# Fitting a helical minibinder to a gamma-glutamylcyclotransferase

How can a small protein grip a surface where oily rings lie among charged side chains? Covering a ring is favorable, but stripping water from a charge is costly unless a partner replaces it. Our target, which poses this problem, is a gamma-glutamylcyclotransferase family protein from Pancrustacea, possibly a single domain of it. Every structure and binding effect here is a model's prediction, and none is an experimental finding.

The target: MFVFVYGTLKFGEPNHHWLTDPAHGFAKFVGEGTTKQLYPLVIASKYNIPFLLDSPRTGKHIRGEVYEIDDKMLANLDILEEYPKLYTRREEEIDLHCDNEGTSRVVQAVAYFLSNFQPTLLERPHLDCYQSEGTHNLPYIASEDDLADAKDI

The starting binder, 63 residues long: SEREELLRRAAALAERLAAAPDSAVIRDIYEMDSEVSQLGQRGSKDAPEILKYLETIYKNYKQ

Structure prediction before any mutation:
């Protein structure tokens, strides 16, 4: 199965090691891609976490990475993302950026969404690509407790 | 040794990235990251060091 990662799990981002840790299962890079649907990607909470908001047809086509994963890796990603309590997940259509310029393919990949959120999150800047050390001046703050605080979203 | 070969391959990718950053070298870095992760799953003791080196190469490029 495929997973689409758009935030801290991306290569070079703070949680990418979750995908490369041998204890977590199998993950293999497939390609960079973008969501076919528009979504709001916002940075929120006191930890500056990237949230893909479950509000289709609003925001931008989101850039990210597709990995082929096994069931063990999916179970470990569910732990990291606190699925189903915090995030929901579903298959989304992803336009893969193939090595052949101008040629792409559409794949189905699981993506994690924030579906229960305060509407004021939609007022934050909508990103098309997350970088933890980007120009948005909101660097990711790792939580040692790693608990999403519902009052912040 | 396996360690020296892996470091040589990663250094070659770093040189290619510095000389001509394109989608092909970036993809090769991603693919080496996945390959080394699988080596670690199969018991390679060198994998953690190489994974960190690949991340450093990429982050230096992105910065």
């Amino acid at each position: 199965m495929f997973v689409f990662v758009y935030g801290t799990l991306k290569f070079g981002e703070p949680n990418h090691h979750w995908l490369t840790d041998p204890a977590h299962g199998f993950a293999k890079f497939v390609g960079e891609g973008t969501t076919k649907q528009l979504y709001p990607l916002v940075i929120a909470s006191k930890y500056n976490i990237p949230f893909l908001l479950d509000s289709p047809r609003t925001g931008k086509h989101i850039r990210g990475e597709v990995y082929e994963i096994d069931d063990k890796m999916l179970a470990n990603l569910d732990i990291l993302e606190e699925y189903p309590k915090l995030y929901t997940r579903r298959e989304e259509e992803i336009d893969l950026h193939c090595d052949n310029e101008g040629t792409s393919r559409v794949v189905q990949a699981v993506a994690y969404f924030l579906s229960n959120f305060q509407p004021t999150l939609l007022e934050r800047p909508h990103l098309d690509c997350y970088q933890s050390e980007g120009t948005h001046n909101l660097p990711y703050i790792a939580s040692e407790d790693d608990l999403a605080d519902a009052k912040d979203i | 040794s396996e360690r020296e070969e892996l470091l040589r391959r990663a250094a070659a990718l770093a040189e290619r990235l510095a000389a001509a950053p394109d989608s092909a070298v970036i993809r090769d870095i991603y693919e080496m990251d996945s390959e080394v992760s699988q080596l670690g799953q199969r018991g390679s003791k060198d994998a953690p060091e190489i994974l960190k080196y690949l991340e450093t190469i990429y982050k230096n490029y992105k910065q």

This starting design, which has no dependable pose on the target, is the current lead as we begin.

## Along the binder's second and third helices

What does S23A, which removes a hydroxyl from helix 2, do? It is predicted to be harmless. Neither design docks convincingly, so there are no contacts to compare, and Ser23 stays.

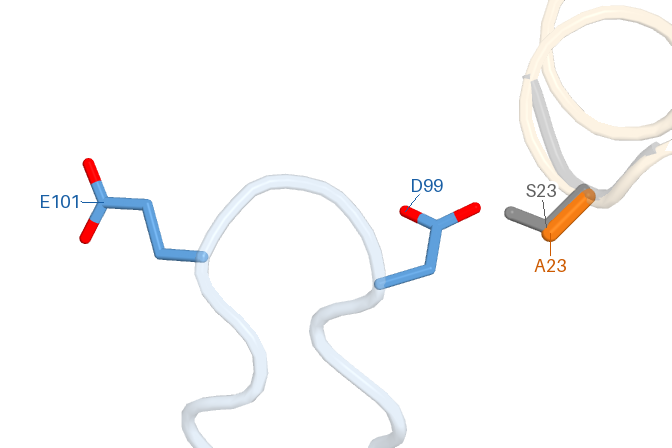
S23A near the target's Asp99 and Glu101, with the old side chain gray, the new one orange and target residues blue. In every panel, a dashed line is a polar contact in that particular model; a bond that most other predictions lack is treated as absent in the text.

What about making helix 2 more positive with D33N and Q38R? Predicted binding is essentially unchanged. The placement remains uncertain, and neither swap is kept.

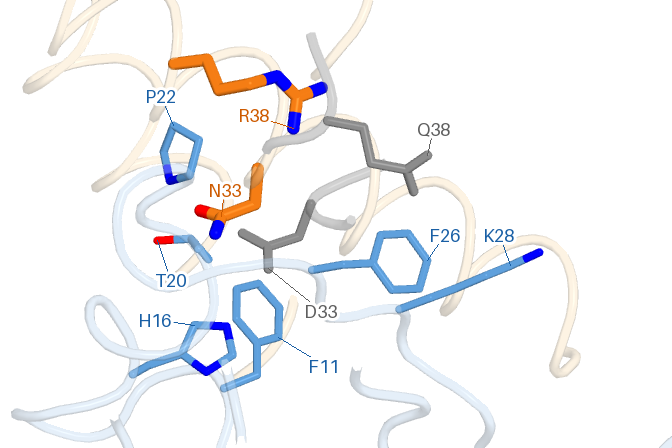
D33N and Q38R, with target residues including Phe11, His16, Thr20 and Pro22.

How does the same helix take S23Y with Q41E? The variant underperforms in silico. It adds a ring and a negative charge, but without a reliable pose we cannot say which is responsible.

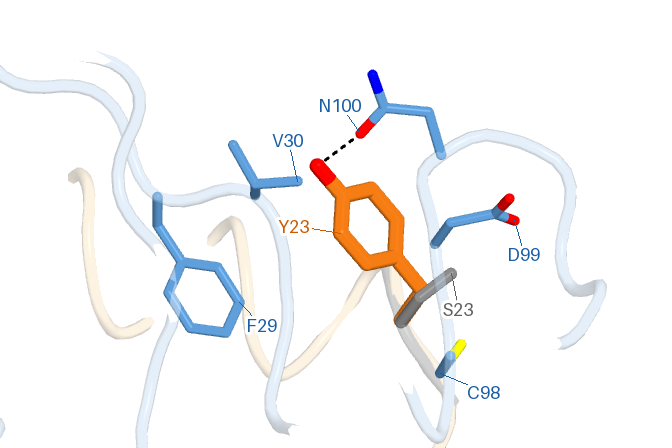
S23Y near the target's Phe29, Val30 and Asp99, with the old binder overlaid on the new pose.

Suppose we combine Y30F in helix 2 with K62W in helix 3? The pair is predicted to be harmful. Both swaps make the binder oilier, yet it still finds no settled position, and no contacts explain the decline.

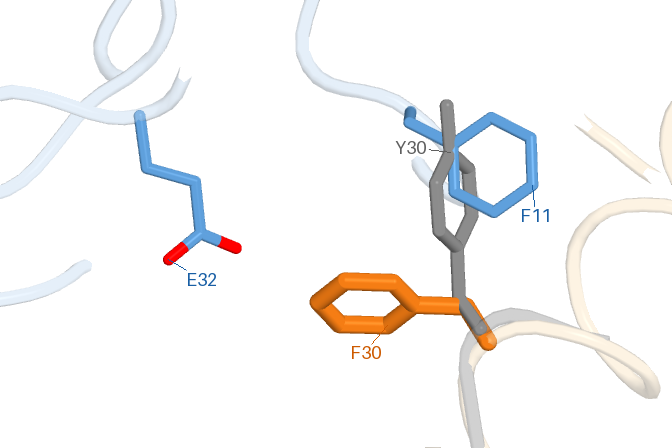
Y30F near the target's Phe11 and Glu32, with the old binder overlaid on the new pose.

What happens with L54F, a bulkier side chain in helix 3? It is predicted to impair binding. Docking is unresolved with either residue, so the cause is unclear.

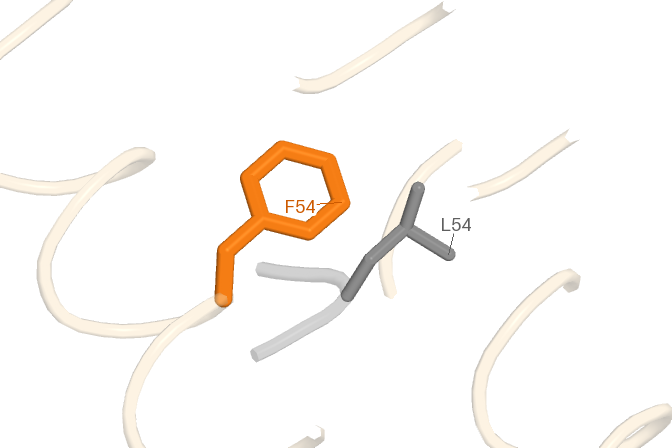
L54F, with no target residue close enough to draw.

And Y30F by itself? The modelled interface improves greatly, and this variant becomes the current lead. A defined pose appears, with the binder's Phe30 against the target's Phe11, Phe29, Glu65 and Tyr67. This largely aromatic patch plausibly welcomes a ring with no hydroxyl to bury. The contrast also implicates K62W in the earlier pair's decline.

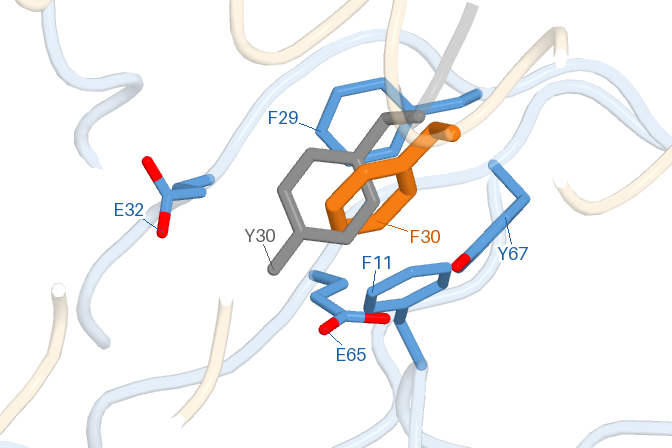
Y30F among the target's Phe11, Phe29, Glu32, Glu65 and Tyr67.

## The middle of helix 2

What follows from two hydrophobic swaps, I26L and M32F? Together they are predicted to be helpful, and both carry forward. Ile26 touched the target's Phe29, while Leu26 also reaches Phe11 and Glu32. Position 32 makes no lasting contact before or after.

The pose shifts, bringing the binder's Leu17 onto Phe11 and giving its Arg27 a hydrogen bond to the Phe29 backbone. Phe30 trades Phe11 and Glu65 for the target's His16, and the binder's Asp33 leaves Phe11. Leucine may fit this surface better, but neither swap is tested alone.

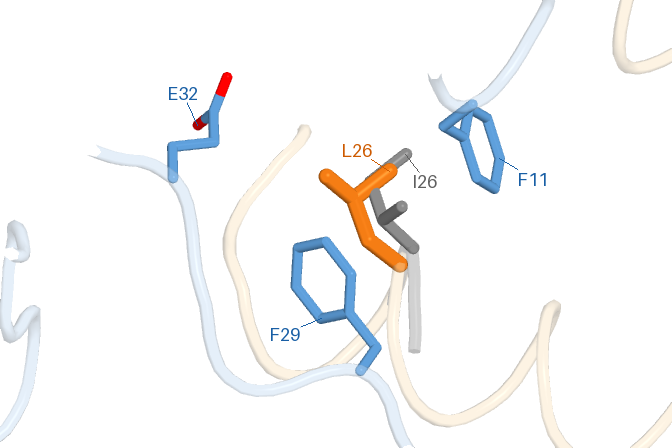
I26L beside the target's Phe11, Phe29 and Glu32, with the old binder overlaid on the new pose.

Next door, what does E31M do? It is predicted to be very harmful. The binder's Glu31 has no persistent partner, yet methionine leaves the whole pose uncertain. Contacts do not explain this, though a negative charge near the target's Lys28 may matter.

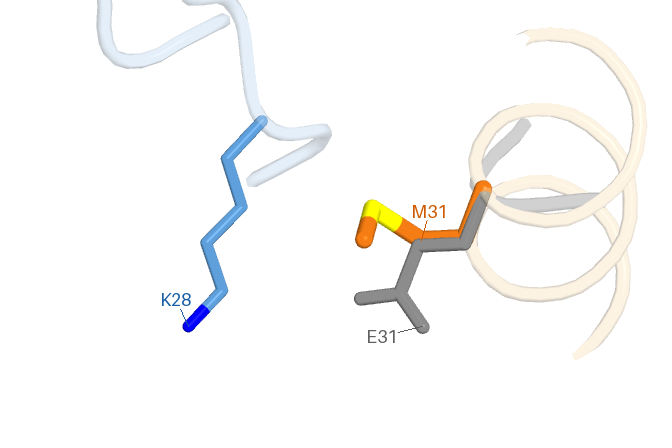
E31M near the target's Lys28, with the variant overlaid on the earlier pose.

## Around the edges of the interface

How do Q38D in helix 2 and E55L in helix 3 fare together? The modelled interface deteriorates sharply. Gln38 rested on the target's Pro22, which the shorter aspartate only grazes. Leu55 meets the target's Gly12, where Glu55 had no steady contact.

The binder's Tyr58 and Tyr61 gain hydrogen bonds, but its Ser34 loses one to the target's Thr20 backbone, and Leu17 and Leu26 leave Phe11. These losses may outweigh the gains, though we cannot divide the blame between the swaps.

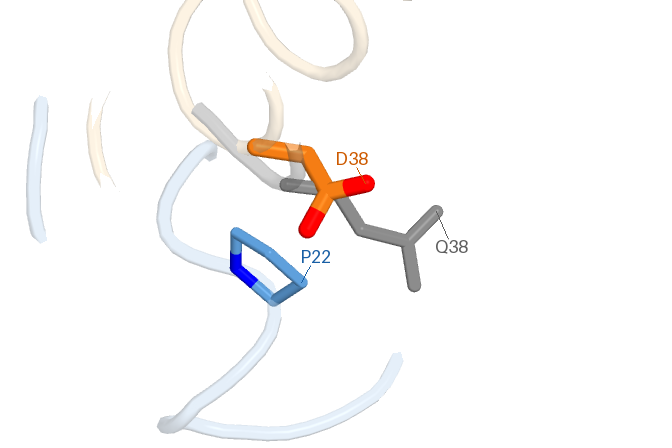
Q38D beside the target's Pro22.

What if S23K puts a positive charge at the start of helix 2? It is predicted to impair binding severely. Ser23 hydrogen-bonds to the target's Asp99, including through backbone. Lys23 instead touches the target's Ile79 and pairs with Glu82, in a different pose altogether. A small polar residue seems to suit the Asp99 loop better than a long charged one.

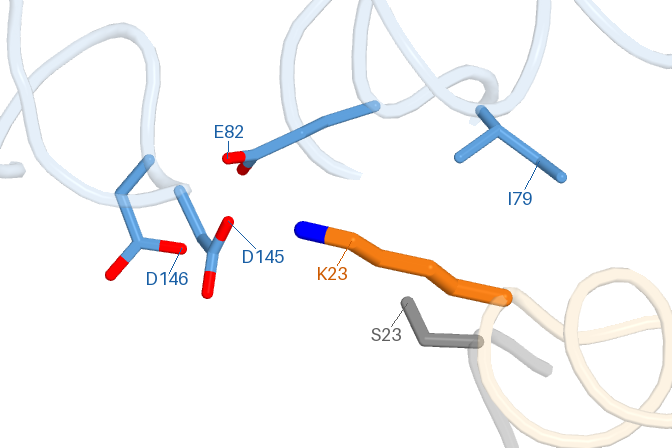
S23K with the target's Ile79, Glu82, Asp145 and Asp146, the old binder overlaid on the new pose.

What about L17F, over in helix 1? The variant underperforms badly in silico. Leu17 lies against the target's Phe11, but with phenylalanine no trustworthy pose remains. The larger ring may crowd the interface or the binder's own helices.

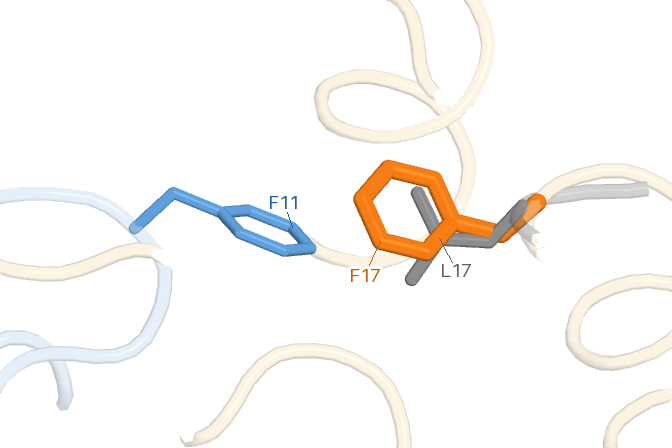
L17F near the target's Phe11, with the variant overlaid on the earlier pose.

Does S23K behave differently alongside L26Q? This pair, too, is predicted to be very harmful. Both new side chains engage the target's Glu32, Lys23 by a salt bridge and Gln26 by a hydrogen bond. They give up the bonds to Asp99 and leucine's packing on Phe11 and Phe29. As the pose shifts, the binder's Arg27 leaves Phe29 and its Gln38 leaves Pro22. Since S23K is so costly alone, glutamine's share is unknown.

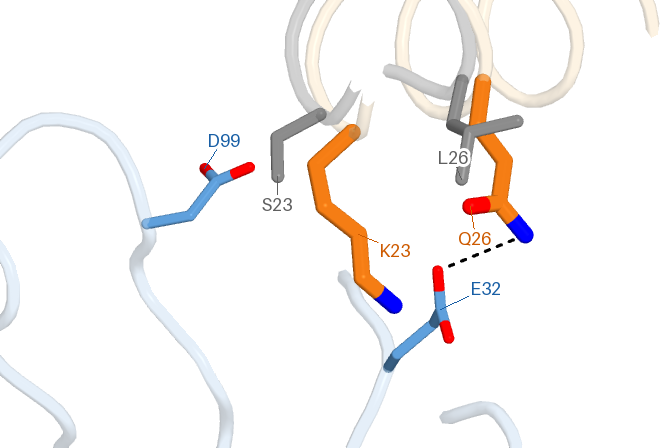
S23K and L26Q with the target's Glu32 and Asp99, the old binder overlaid on the new pose.

## Facing the target's aromatic residues

What comes of E31D with D33Y in helix 2? They are predicted to improve binding, and both join the current lead. Asp31 forms a salt bridge with the target's Lys28, where Glu31 had no steady partner. Asp33 touched the target's Thr20, whereas Tyr33 lies against Phe11 and His16.

The binder shifts: Phe30 regains Phe11 and Glu65, Ser34 settles on Thr20, and Leu17 and Leu26 draw away from the target's rings. Both the charge pair and the added aromatic packing make chemical sense, but their contributions cannot be separated.

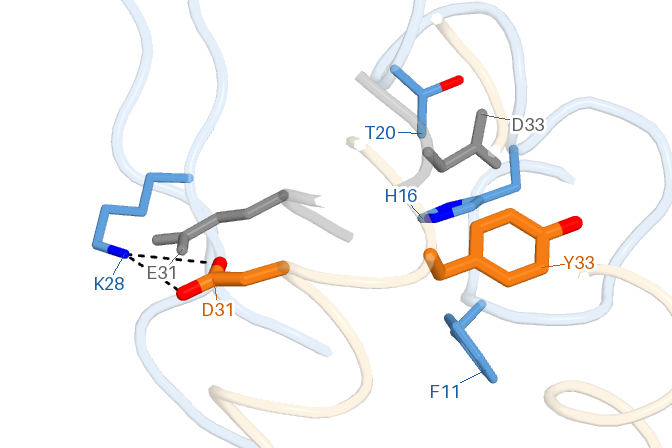
D33Y and E31D with the target's Phe11, His16, Thr20 and Lys28.

Now what of L26K, together with Y58F in helix 3? The variant underperforms in silico. Leu26 by now only brushes the target, while Lys26 reaches Phe11 and Phe29 and pairs with Glu32. Phe58 keeps its predecessor's contact with Phe11 and adds His16 and Thr20, but cannot make tyrosine's hydrogen bond to Glu32.

In the shifted pose, the binder's Ser23 loses a bond to Asp99, and Phe30 leaves Phe11 and Glu65. The new contacts, including hydrogen bonds to the target's backbone, apparently do not compensate.

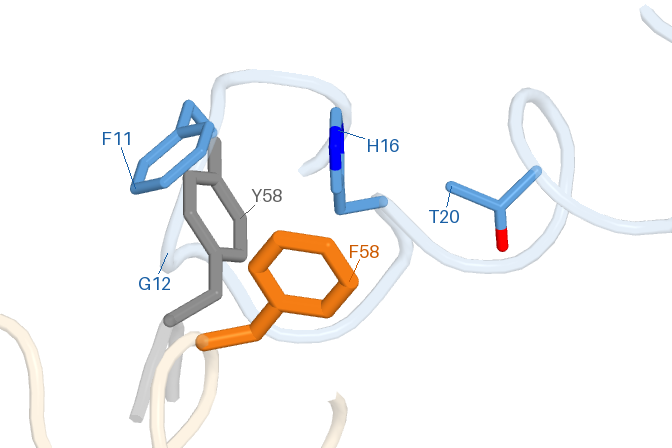
Y58F with the target's Phe11, Gly12, His16 and Thr20, the old binder overlaid on the new pose.

How does helix 2 respond to the larger side chains of L26R and I29Y? They are predicted to impair binding greatly. Leu26 skims the target's Phe29 and Glu32, and Ile29 skims Phe11, but the variant has no credible pose. Light contact need not mean spare room, although crowding is only a guess.

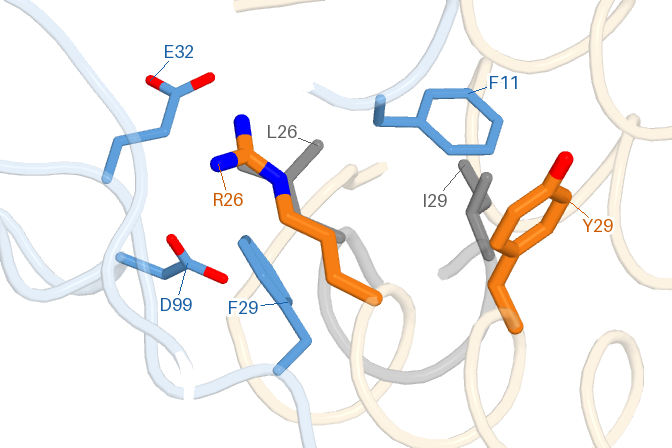
L26R and I29Y near the target's Phe11, Phe29, Glu32 and Asp99.

What happens with R27E and F30I? The modelled interface deteriorates steeply. Glu27 keeps arginine's contact with the target's Phe29 and adds a salt bridge to Lys28. Ile30 still touches Phe11 and Phe29 but misses Glu65 and Tyr67. The binder's Leu26 and Ile29 pack more closely, while Gln38 loses its bond to the Thr20 backbone and Glu55 leaves Gly12. Isoleucine probably covers the patch less well than a flat ring, though R27E may contribute.

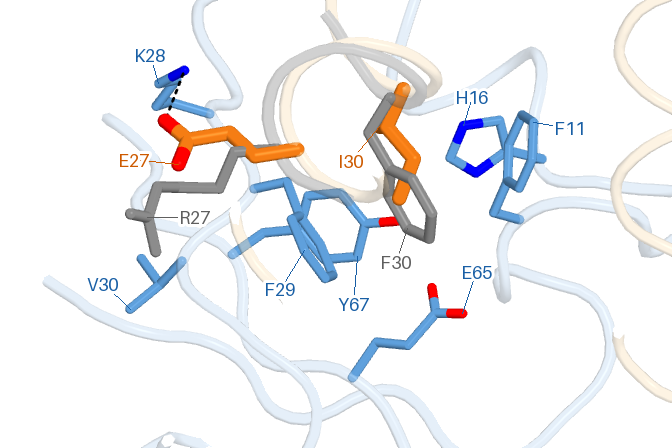
F30I and R27E with target residues including Phe11, Lys28, Phe29, Glu65 and Tyr67.

What does a ring at position 26, from L26F, bring? It is predicted to be very harmful. Phe26 merely grazes the target's Phe29 and loses leucine's faint contact with Glu32. Elsewhere, the binder's Tyr33 gains Thr20 and its Lys59 hydrogen-bonds to the Gly12 backbone. These changes do not account for so large a decline.

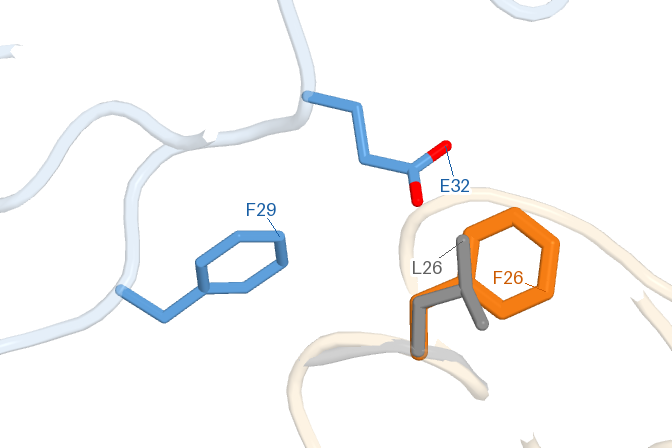
L26F beside the target's Phe29 and Glu32.

## Beside the target's Thr20 and Pro22

Rings often pack well on proline, so how does Q38F fare? It underperforms in silico by a wide margin. Phe38 keeps glutamine's contact with the target's Pro22 but cannot replace its hydrogen bond to the Thr20 backbone. The binder's Ser37 also loses its bond to Thr20. This spot appears to need polar partners as well as packing.

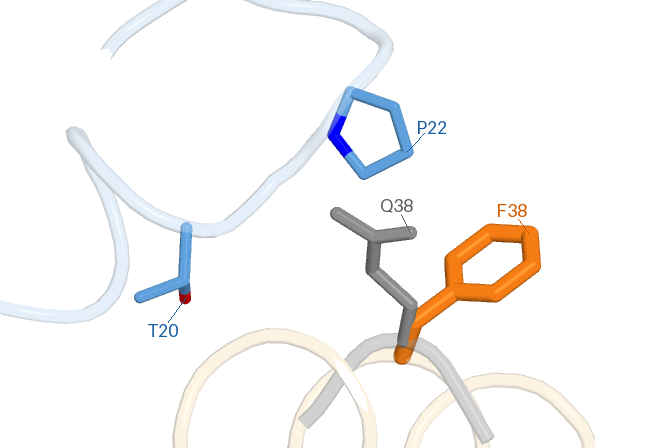
Q38F beside the target's Thr20 and Pro22.

## The interface as a whole

The best design carries I26L, Y30F, E31D, M32F and D33Y. It far outperforms the start in silico, with a confidently predicted interface.

Its sequence: SEREELLRRAAALAERLAAAPDSAVLRDIFDFYSEVSQLGQRGSKDAPEILKYLETIYKNYKQ

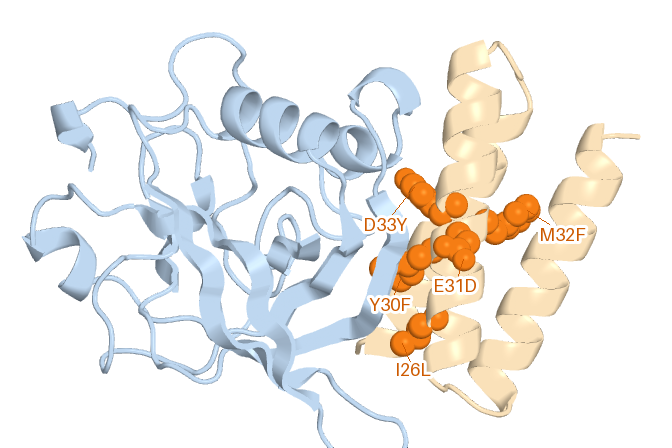
The final complex, with the target pale blue, the binder pale orange and side chains that differ from the start as orange spheres.

So what does this target want? The predictions favor an aromatic center. The best-supported choice is phenylalanine at binder position 30, against the target's Phe11, Phe29, Glu65 and Tyr67. The binder's Tyr33 and Tyr58 also cover Phe11, and its Arg27 lies on Phe29.

Around that center, they favor well-placed polar side chains: a small hydrogen-bonding Ser23 for the target's Asp99, an acidic Asp31 for Lys28, and Ser37 and Gln38 for Thr20. The binder's Tyr58 hydroxyl and positive Lys62 pair with the target's Glu32. Several of these preferences rest on combined swaps and are less certain.

The predictions argue against lysine at binder position 23, phenylalanine in place of Leu17 or Leu26, and oily replacements at 31 and 38. They also discourage buying a new salt bridge at the expense of the central packing or the hydrogen bonds around it.